Designing a nanobody against a cystatin-B-like protein from Catostomidae

The site on this cystatin-B-like protein from the sucker family, Catostomidae, posed a mixed chemical problem. A strand offered backbone hydrogen bonds, nearby prolines and aromatic rings offered nonpolar surface, and glutamates brought negative charge, so a binder had to suit all three at once. All structures and binding effects here were computed rather than measured, and could be mistaken.

Target sequence: MDQQQNGGWSVVESATPEVQNICNKVKTQVEAFIPEVAFDHFTAVSFAHQTGKRMNFVIKVDVETSVSVHVMVSAALPGYPEDLKVLRIQYPKSSSDPLQPF

Starting nanobody: QVQLVESGGGLVQAGGSLRLSCAASESTFSLYVMGWFRQAPGPEREFVATILPDGSRSYYRNSVKGRFTISRDNAKNTVYLQMNNMKPEDTAVYYCAARRAGAVIEPGYLYYWGQGTQVTVSS

The predicted pose of the binder on its target:
Amino acid sequence: MDQQQNGGWSVVESATPEVQNICNKVKTQVEAFIPEVAFDHFTAVSFAHQTGKRMNFVIKVDVETSVSVHVMVSAALPGYPEDLKVLRIQYPKSSSDPLQPF
Amino acid sequence: QVQLVESGGGLVQAGGSLRLSCAASESTFSLYVMGWFRQAPGPEREFVATILPDGSRSYYRNSVKGRFTISRDNAKNTVYLQMNNMKPEDTAVYYCAARRAGAVIEPGYLYYWGQGTQVTVSS
């Protein structure tokens, strides 16, 4: 893993089952930012992470054909999975929009 | 800055219909998610309907699905709410709302609001 310490963001990678699990756990928080939607699909596509005092993730999530949401999640370091907090989102995004930290 | 002006509110009997319009003073109107929210006395504003910038998808509060239709005309910078089979529970001030697609959204943040138009449904 080629993470940069102390605030660097990793390169963008394809989503993993662990990243999909993070998305599943925070789906309701994401929907609360946009009270008009309940997403039928919530599939992680790609992500990047940043390790510091907390572990942060930026995740590209496909929610409809050609439509995605980009999600910034803050987590405690490994061992505290219930402390996942969505800080902010970008929606709607095109599925072709590049994922960048925000 | 986006200025939004609602029109079409008024008094209607239960079972009746009204059509609301919201004109925007924004040259990039087609880049905005548009919507309607409403506020009855006491409660906070509640979501009614939204429509994506290209009009391809619309979303509705469950209690209005099948009765209300949101639409937009990007050539006229206008969003509409057609309200059919109205009920006394629909009585509220209706607000047009706009947010730019792709913008960063933080908790409790929705960008622009109109002044509101009163809708009253009598039994």
């Amino acid at each position: 893993m080629d993470q940069q310490q102390n605030g660097g963001w990793s390169v963008v990678e394809s989503a993993t089952p662990e990243v999909q699990n993070i998305c599943n756990k925070v789906k309701t928080q994401v929907e609360a930012f946009i009270p008009e939607v309940a997403f039928d699909h919530f599939t992680a596509v790609s992500f990047a992470h940043q390790t510091g005092k907390r572990m942060n993730f930026v995740i590209k999530v496909d929610v409809e054909t050609s439509v995605s949401v980009h999600v910034m999640v803050s987590a405690a370091l490994p061992g505290y999975p219930e402390d996942l907090k969505v800080l902010r989102i970008q929606y709607p995004k095109s599925s072709s929009d590049p994922l960048q930290p925000f | 800055q986006v200025q939004l002006v609602e029109s079409g509110g008024g008094l209607v009997q239960a079972g009746g219909s009204l059509r609301l319009s919201c004109a925007a003073s924004e040259s990039t109107f087609s880049l905005y998610v548009m919507g309607w929210f409403r506020q009855a006395p006491g409660p906070e504003r509640e979501f009614v309907a939204t429509i994506l910038p290209d009009g391809s998808r619309s979303y509705y509060r469950n209690s209005v699905k099948g009765r209300f239709t949101i639409s937009r005309d990007n050539a006229k910078n206008t969003v509409y709410l057609q309200m059919n089979n109205m009920k006394p529970e629909d009585t509220a001030v209706y607000y047009c709302a706009a947010r730019r697609a792709g913008a960063v959204i933080e908790p409790g943040y929705l960008y622009y609001w109109g002044q509101g138009t009163q809708v009253t449904v009598s039994s």

Numbering runs sequentially along each chain, with no antibody scheme. Initially, the nanobody's CDR3 loop lay along target residues Arg88 to Pro92 and reached target Phe33, while CDR2 faced target Glu36 and Glu64. Every replacement below was in the binder, and each variant was built on and compared with the best design so far.

The first variant combined Thr50Asp in CDR2 with Ile105Leu in CDR3. Thr50 had rested against target Glu36, while Ile105 lay against target Phe33 and Ile89 and shared a backbone hydrogen bond with the latter. Predicted binding was greatly reduced. No reliable binding geometry emerged, so repulsion between Asp50 and Glu36, or a poor leucine fit, remained only possibilities.

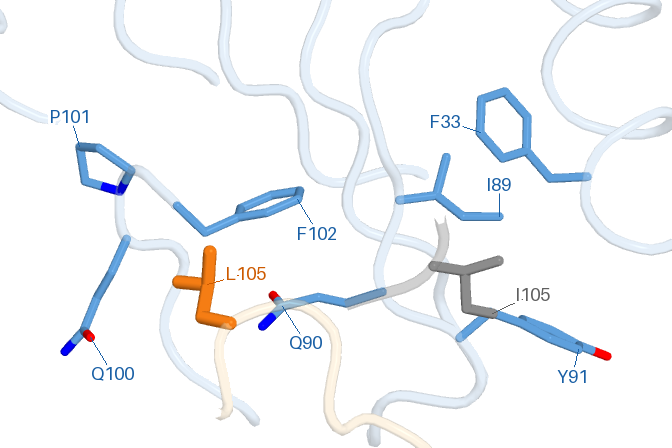
Ile105Leu laid onto the earlier pose near target Phe33 and Ile89, with the old side chain gray, the new one orange and target residues blue. The close-ups each come from a single predicted structure, whose polar contacts are dashed; the text counts only contacts that most of the models share.

Ile105Val was then paired with Glu106Phe, whose original glutamate only grazed target Phe33, Leu87 and Arg88. This variant underperformed in silico. Val105 kept the isoleucine's partners and backbone bond, and Phe106 settled against Arg88. Valine is one carbon smaller and may have filled the space less well.

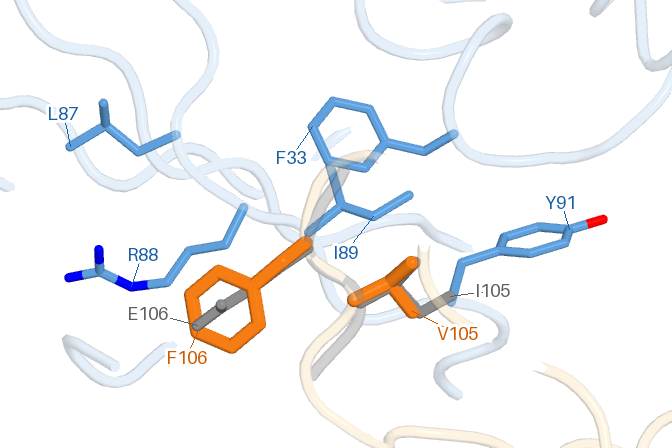
Ile105Val and Glu106Phe near target Phe33, Arg88 and Ile89.

Another variant joined Ile105Val to Glu106Asp, shortening both the side chain beside target Phe33 and Ile89 and the acid near target Arg88. It was expected to be a weaker binder. The contacts hardly changed, with Asp106 remaining peripheral. Suspicion fell on the valine common to both variants, although it was never tested alone.

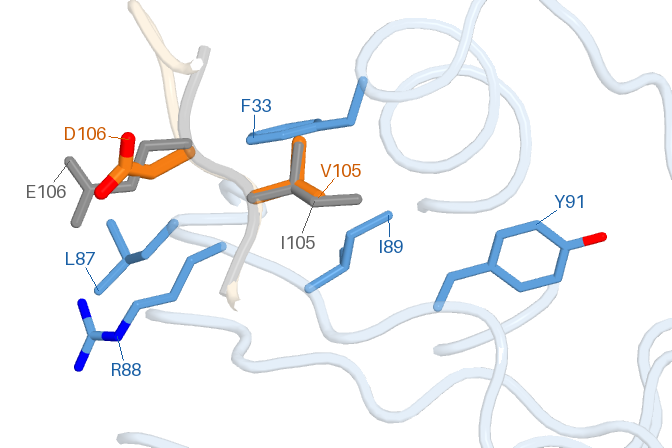
Ile105Val and Glu106Asp near target Phe33, Arg88 and Ile89.

Thr50Arg, by itself, replaced the threonine next to target Glu36. Predicted binding was improved, making this the best design so far. Arg50 only brushed target Ile34, Pro35, Val37 and Tyr91, while binder Arg57 gained a hydrogen bond to the backbone of target Thr65. A long, positive side chain plausibly suited the acidic surroundings, although it formed no salt bridge here.

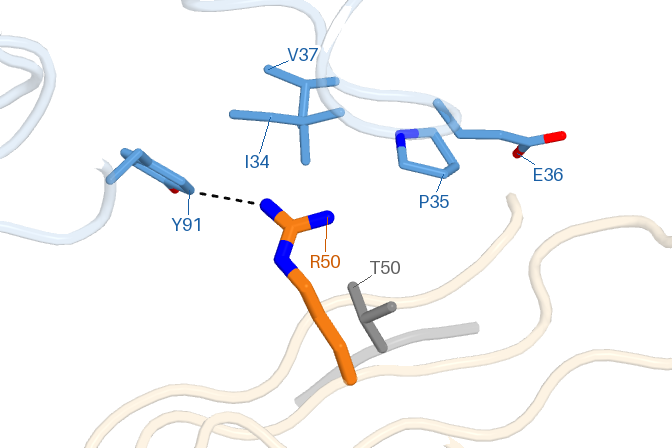
Thr50Arg among target Ile34, Pro35, Glu36, Val37 and Tyr91.

With Arg50 in place, Ala103Phe enlarged a CDR3 residue that lay in loose contact with target Ile89, Gln90 and Tyr91. The replacement was predicted to diminish binding. Phe103 touched the same residues just as lightly, so the ring gained nothing, and the contacts left the loss unexplained.

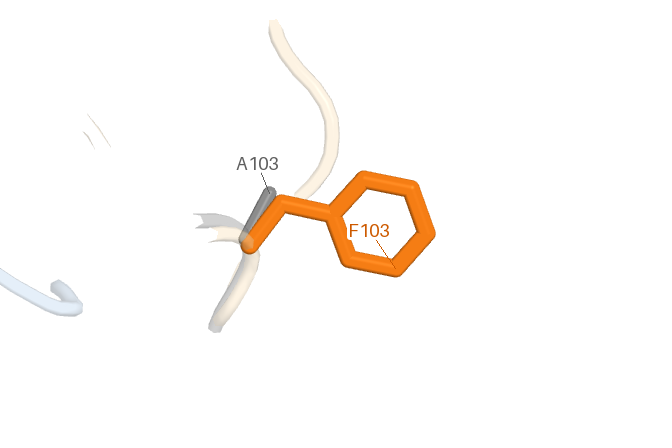
Ala103Phe, with no target residue close enough to be drawn.

Arg57His in CDR2 came with Ala101Val in CDR3. Arg57 had lain against target Glu64, forming a salt bridge to it as well as the Thr65 backbone bond, and Ala101 sat on target Pro92. Predicted binding fell sharply. His57 still touched and hydrogen-bonded to Glu64 but lost the salt bridge and the Thr65 bond, while Val101 stayed on Pro92. A shorter, mostly neutral histidine was probably a poor substitute, though the valine may also have contributed.

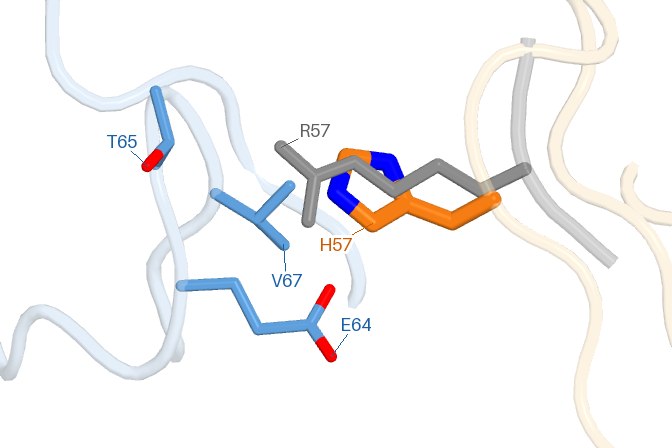
Arg57His beside target Glu64, Thr65 and Val67.

Next came Leu52Phe in CDR2 with Glu106Gln. Leu52 had scarcely reached target Pro92, and Glu106 by now leaned on target Arg88. The pair outperformed in silico, and both were carried forward. Phe52 lay against target Val67 and Pro92, whereas Gln106 made only glancing contact with target Phe33, Leu87 and Arg88. An aromatic ring covering more nonpolar surface was the likelier explanation, but the two effects were not separated.

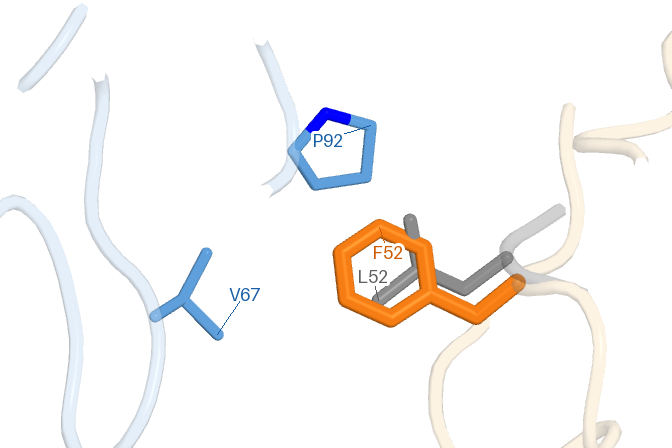
Leu52Phe beside target Val67 and Pro92.

Ser58Thr in CDR2 was combined with Tyr111Pro in CDR3. Ser58 had no consistent target contact, and Tyr111 was hydrogen-bonded to target Glu36. The variant was expected to be a stronger binder and became the best design so far. Neither new residue touched the target consistently, so their contacts did not explain the gain. Proline restricts the backbone and might have helped shape CDR3.

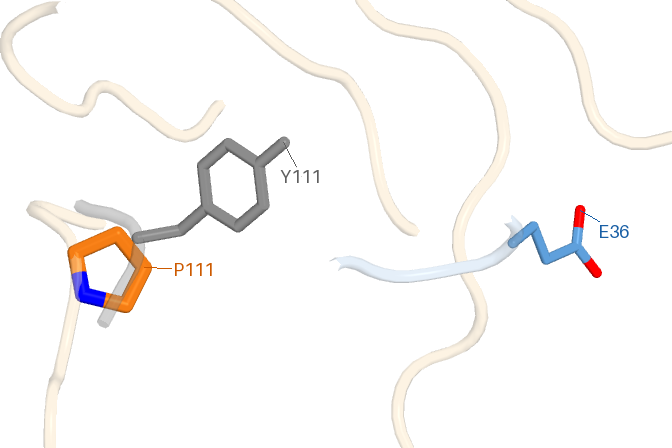
Tyr111Pro near target Glu36.

On that background, Tyr59Lys in CDR2 accompanied Ala103Val. Tyr59 had hydrogen-bonded to target Glu64, and Ala103 skimmed target Ile89 to Tyr91. Predicted binding was strongly reduced. Lys59 turned to the target's Ala38 backbone and Asp40, while Val103 remained marginal. Binder Arg50 gained a salt bridge to Glu64 but lost a backbone bond to target Pro35, and binder Arg57 and Arg61 stopped nestling against target Glu64 and Glu36, respectively. The new charge pairs apparently did not repay the disturbance.

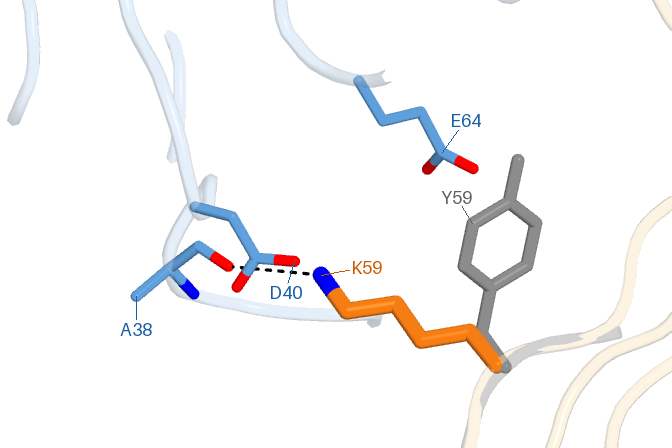
Tyr59Lys with target Ala38, Asp40 and Glu64, the old binder laid onto the new pose.

Arg50Trp and Phe52Asp changed two CDR2 residues together. Arg50 had been bonded to the target's Pro35 backbone, and Phe52 by now covered target Val67, Tyr91 and Pro92. This was expected to be a much weaker binder. The pose shifted, with Trp50 lying against Tyr91 and Pro92 and hydrogen-bonding to the former, and Asp52 making no lasting contact. Binder Phe37 left Pro35, and binder Arg57 left target Thr65 and Val67. Aspartate probably suited the nonpolar patch poorly, and tryptophan's bulk may have encouraged the shift.

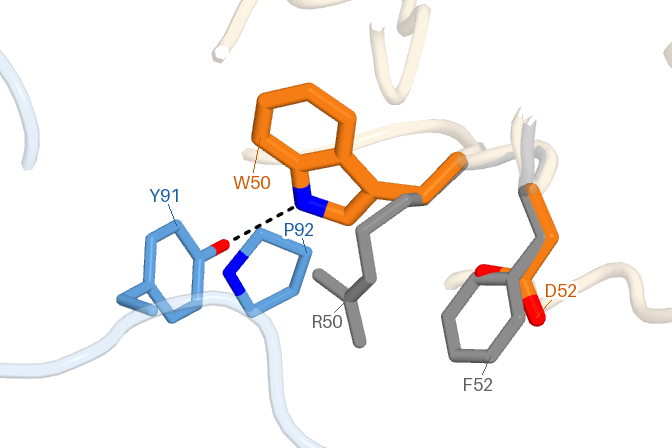
Arg50Trp and Phe52Asp near target Tyr91 and Pro92, the old binder laid onto the new pose.

Phe52Met was tried with Gly102Tyr in CDR3. Phe52 spanned target Val67, Tyr91 and Pro92, while the backbone of Gly102 hydrogen-bonded to target Gln90 and Pro92. The variant underperformed badly in silico. Met52 retained only Pro92. Tyr102 touched target Pro92 and Lys93 and bonded to target Asp97, but both of the glycine's bonds disappeared, as did contacts from binder Phe47, Arg61 and Gln106. Glycine's small size and backbone freedom may have allowed a closer approach.

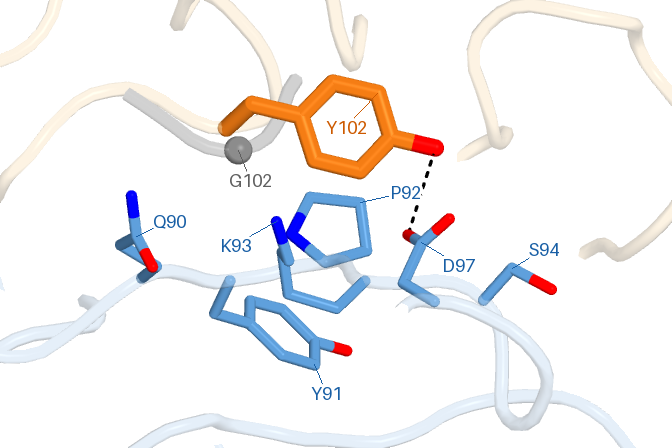
Gly102Tyr near target Gln90, Pro92, Lys93 and Asp97.

Arg50Ile and Tyr59Ala replaced the residues hydrogen-bonded to the target's Pro35 backbone and Glu64, respectively. They were predicted to diminish binding greatly. Ile50 rested on target Glu36, and Ala59 had no steady partner. Binder Arg99 gained a salt bridge to Glu36, but binder Arg57 and Arg61 lost close contacts. Neither new side chain could hydrogen-bond, which likely loosened this polar region.

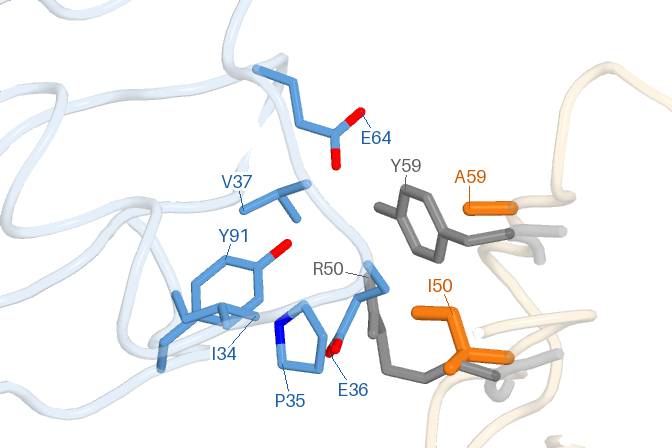
Arg50Ile and Tyr59Ala near target Pro35, Glu36 and Glu64.

Phe52Leu was paired with Gly102Tyr, again altering the ring over target Val67, Tyr91 and Pro92 and the glycine bonded to target Gln90 and Pro92. Predicted binding dropped steeply. Leu52 reached only Pro92. Tyr102 touched Pro92 and target Lys93 and kept the Gln90 bond, but the backbone bond to Pro92 was missing in both tyrosine variants, suggesting that it mattered. Binder Arg57 and Arg61 also lost contacts.

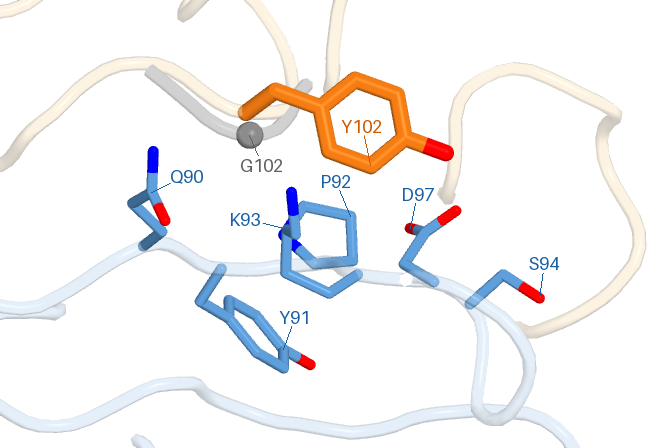
Gly102Tyr beside target Gln90, Pro92 and Lys93.

Tyr59Ile alone replaced the tyrosine bonded to target Glu64. The result was expected to be a far weaker binder. Ile59 merely grazed target Glu36, binder Arg57 lost target Thr65 and Val67, and binder Arg61 no longer lay against Glu36. Together with the lysine and alanine variants, this suggested that tyrosine's reach and hydroxyl group helped organize the surrounding interface.

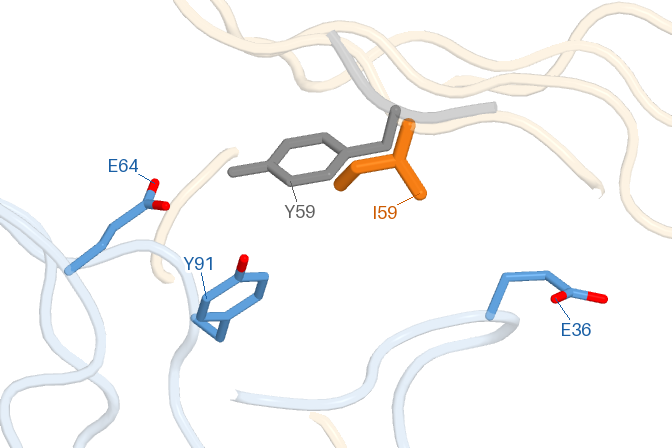
Tyr59Ile near target Glu36, Glu64 and Tyr91.

Arg99Ser and Ile105Ser both lay in CDR3. Arg99 had bonded to the target's Tyr91 backbone, and Ile105 sat against target Phe33 and Ile89. Predicted binding was greatly reduced. Ser99 lost steady contact, and Ser105 kept the backbone bond to Ile89 without the nonpolar contacts. Binder Gly102 gained a backbone bond to Tyr91, while binder Phe47 and Arg61 lost contacts. Strand pairing seemed insufficient without side chains to support it.

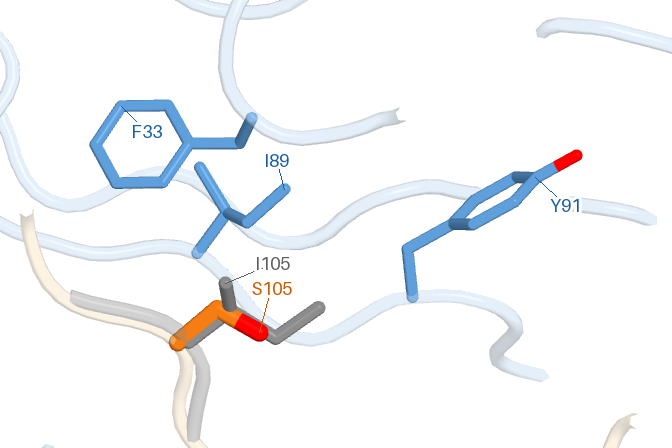
Ile105Ser near target Phe33, Ile89 and Tyr91.

Ala101Phe, on its own, enlarged the residue resting on target Pro92. It underperformed in silico. Phe101 reached target Lys93 as well as Pro92, but binder Phe52 lost target Tyr91 and binder Gly102 lost its bond to target Gln90. The extra bulk probably nudged its neighbors out of place.

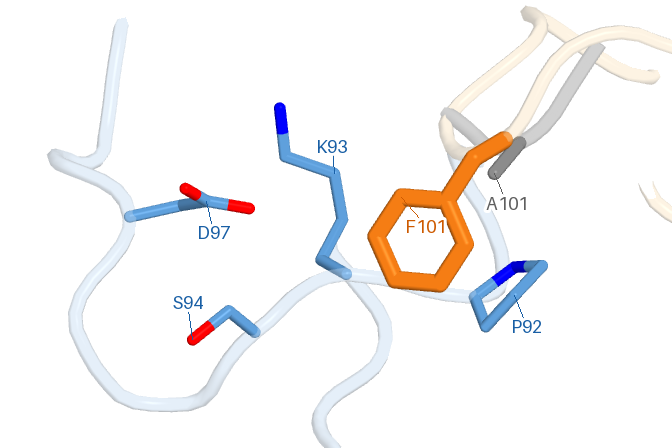
Ala101Phe near target Pro92 and Lys93.

Phe52Leu with Arg99Tyr replaced the ring over target Val67, Tyr91 and Pro92 and the arginine bonded to the Tyr91 backbone. Predicted binding was reduced. Leu52 again held only Pro92, and Tyr99 just skirted Tyr91 and Pro92, so either loss could have been responsible. The drop was milder than with Phe52Leu and Gly102Tyr, hinting that the glycine was especially sensitive.

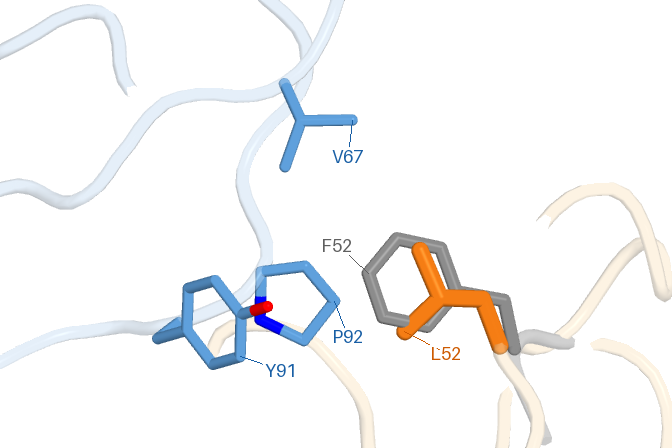
Phe52Leu near target Val67, Tyr91 and Pro92.

Phe52Trp was combined with Val104Trp in CDR3. Phe52 covered target Val67, Tyr91 and Pro92, and Val104 fitted against target Arg88, Gln90 and Phe102. The pair was predicted to diminish binding severely. Trp52 lost Tyr91, Trp104 lost Gln90, and binder Phe47, Arg57 and Arg61 each lost a contact. The larger rings reached fewer partners, suggesting that at least one was too bulky.

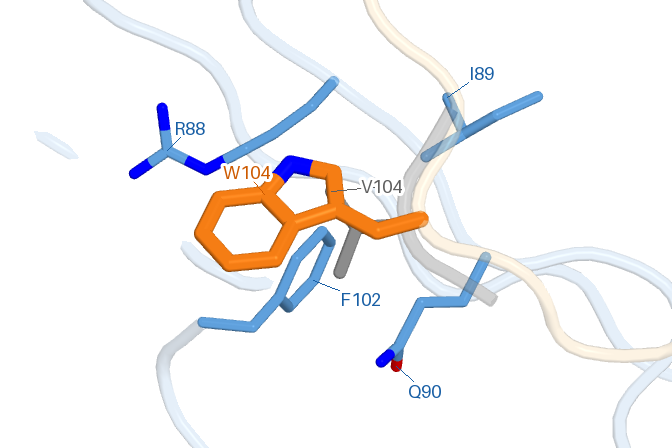
Val104Trp near target Arg88, Gln90 and Phe102.

The best design overall carried Thr50Arg, Leu52Phe, Ser58Thr, Glu106Gln and Tyr111Pro. It was expected to be a much stronger binder than the starting nanobody, and its interface was modelled with confidence.

Final nanobody: QVQLVESGGGLVQAGGSLRLSCAASESTFSLYVMGWFRQAPGPEREFVARIFPDGSRTYYRNSVKGRFTISRDNAKNTVYLQMNNMKPEDTAVYYCAARRAGAVIQPGYLPYWGQGTQVTVSS

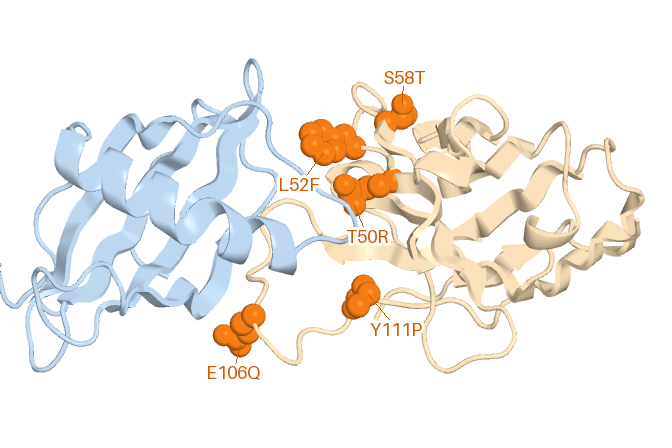
The whole final complex, with the target pale blue, the binder pale orange and side chains that differ from the start shown as orange spheres.

For this target, the predictions favored a compact CDR3 that hydrogen-bonded through its backbone to target Ile89, Gln90 and Pro92. That meant small residues at binder positions 101 to 103, particularly Gly102, a modest hydrophobic side chain such as Val104, and Ile105 against target Phe33 and Ile89. Binder Pro107 added contact with Phe33, and binder Phe52 covered the nonpolar patch of target Val67, Tyr91 and Pro92.

On the polar side, the predictions favored long hydrogen-bond donors: binder Arg57 and Tyr59 for target Glu64, framework Arg61 for target Glu36, and binder Arg50 and Arg99 for the backbones of target Pro35 and Tyr91. Framework Phe37 and Phe47 lay against Pro35. Support was most direct for Arg50, Tyr59, Ala101 and Ala103, where single replacements were tested. The predictions argued against bulky rings at binder positions 101 to 104, acids at 50 or 52, a smaller side chain at 105, and new contacts gained at the expense of the existing hydrogen-bond network.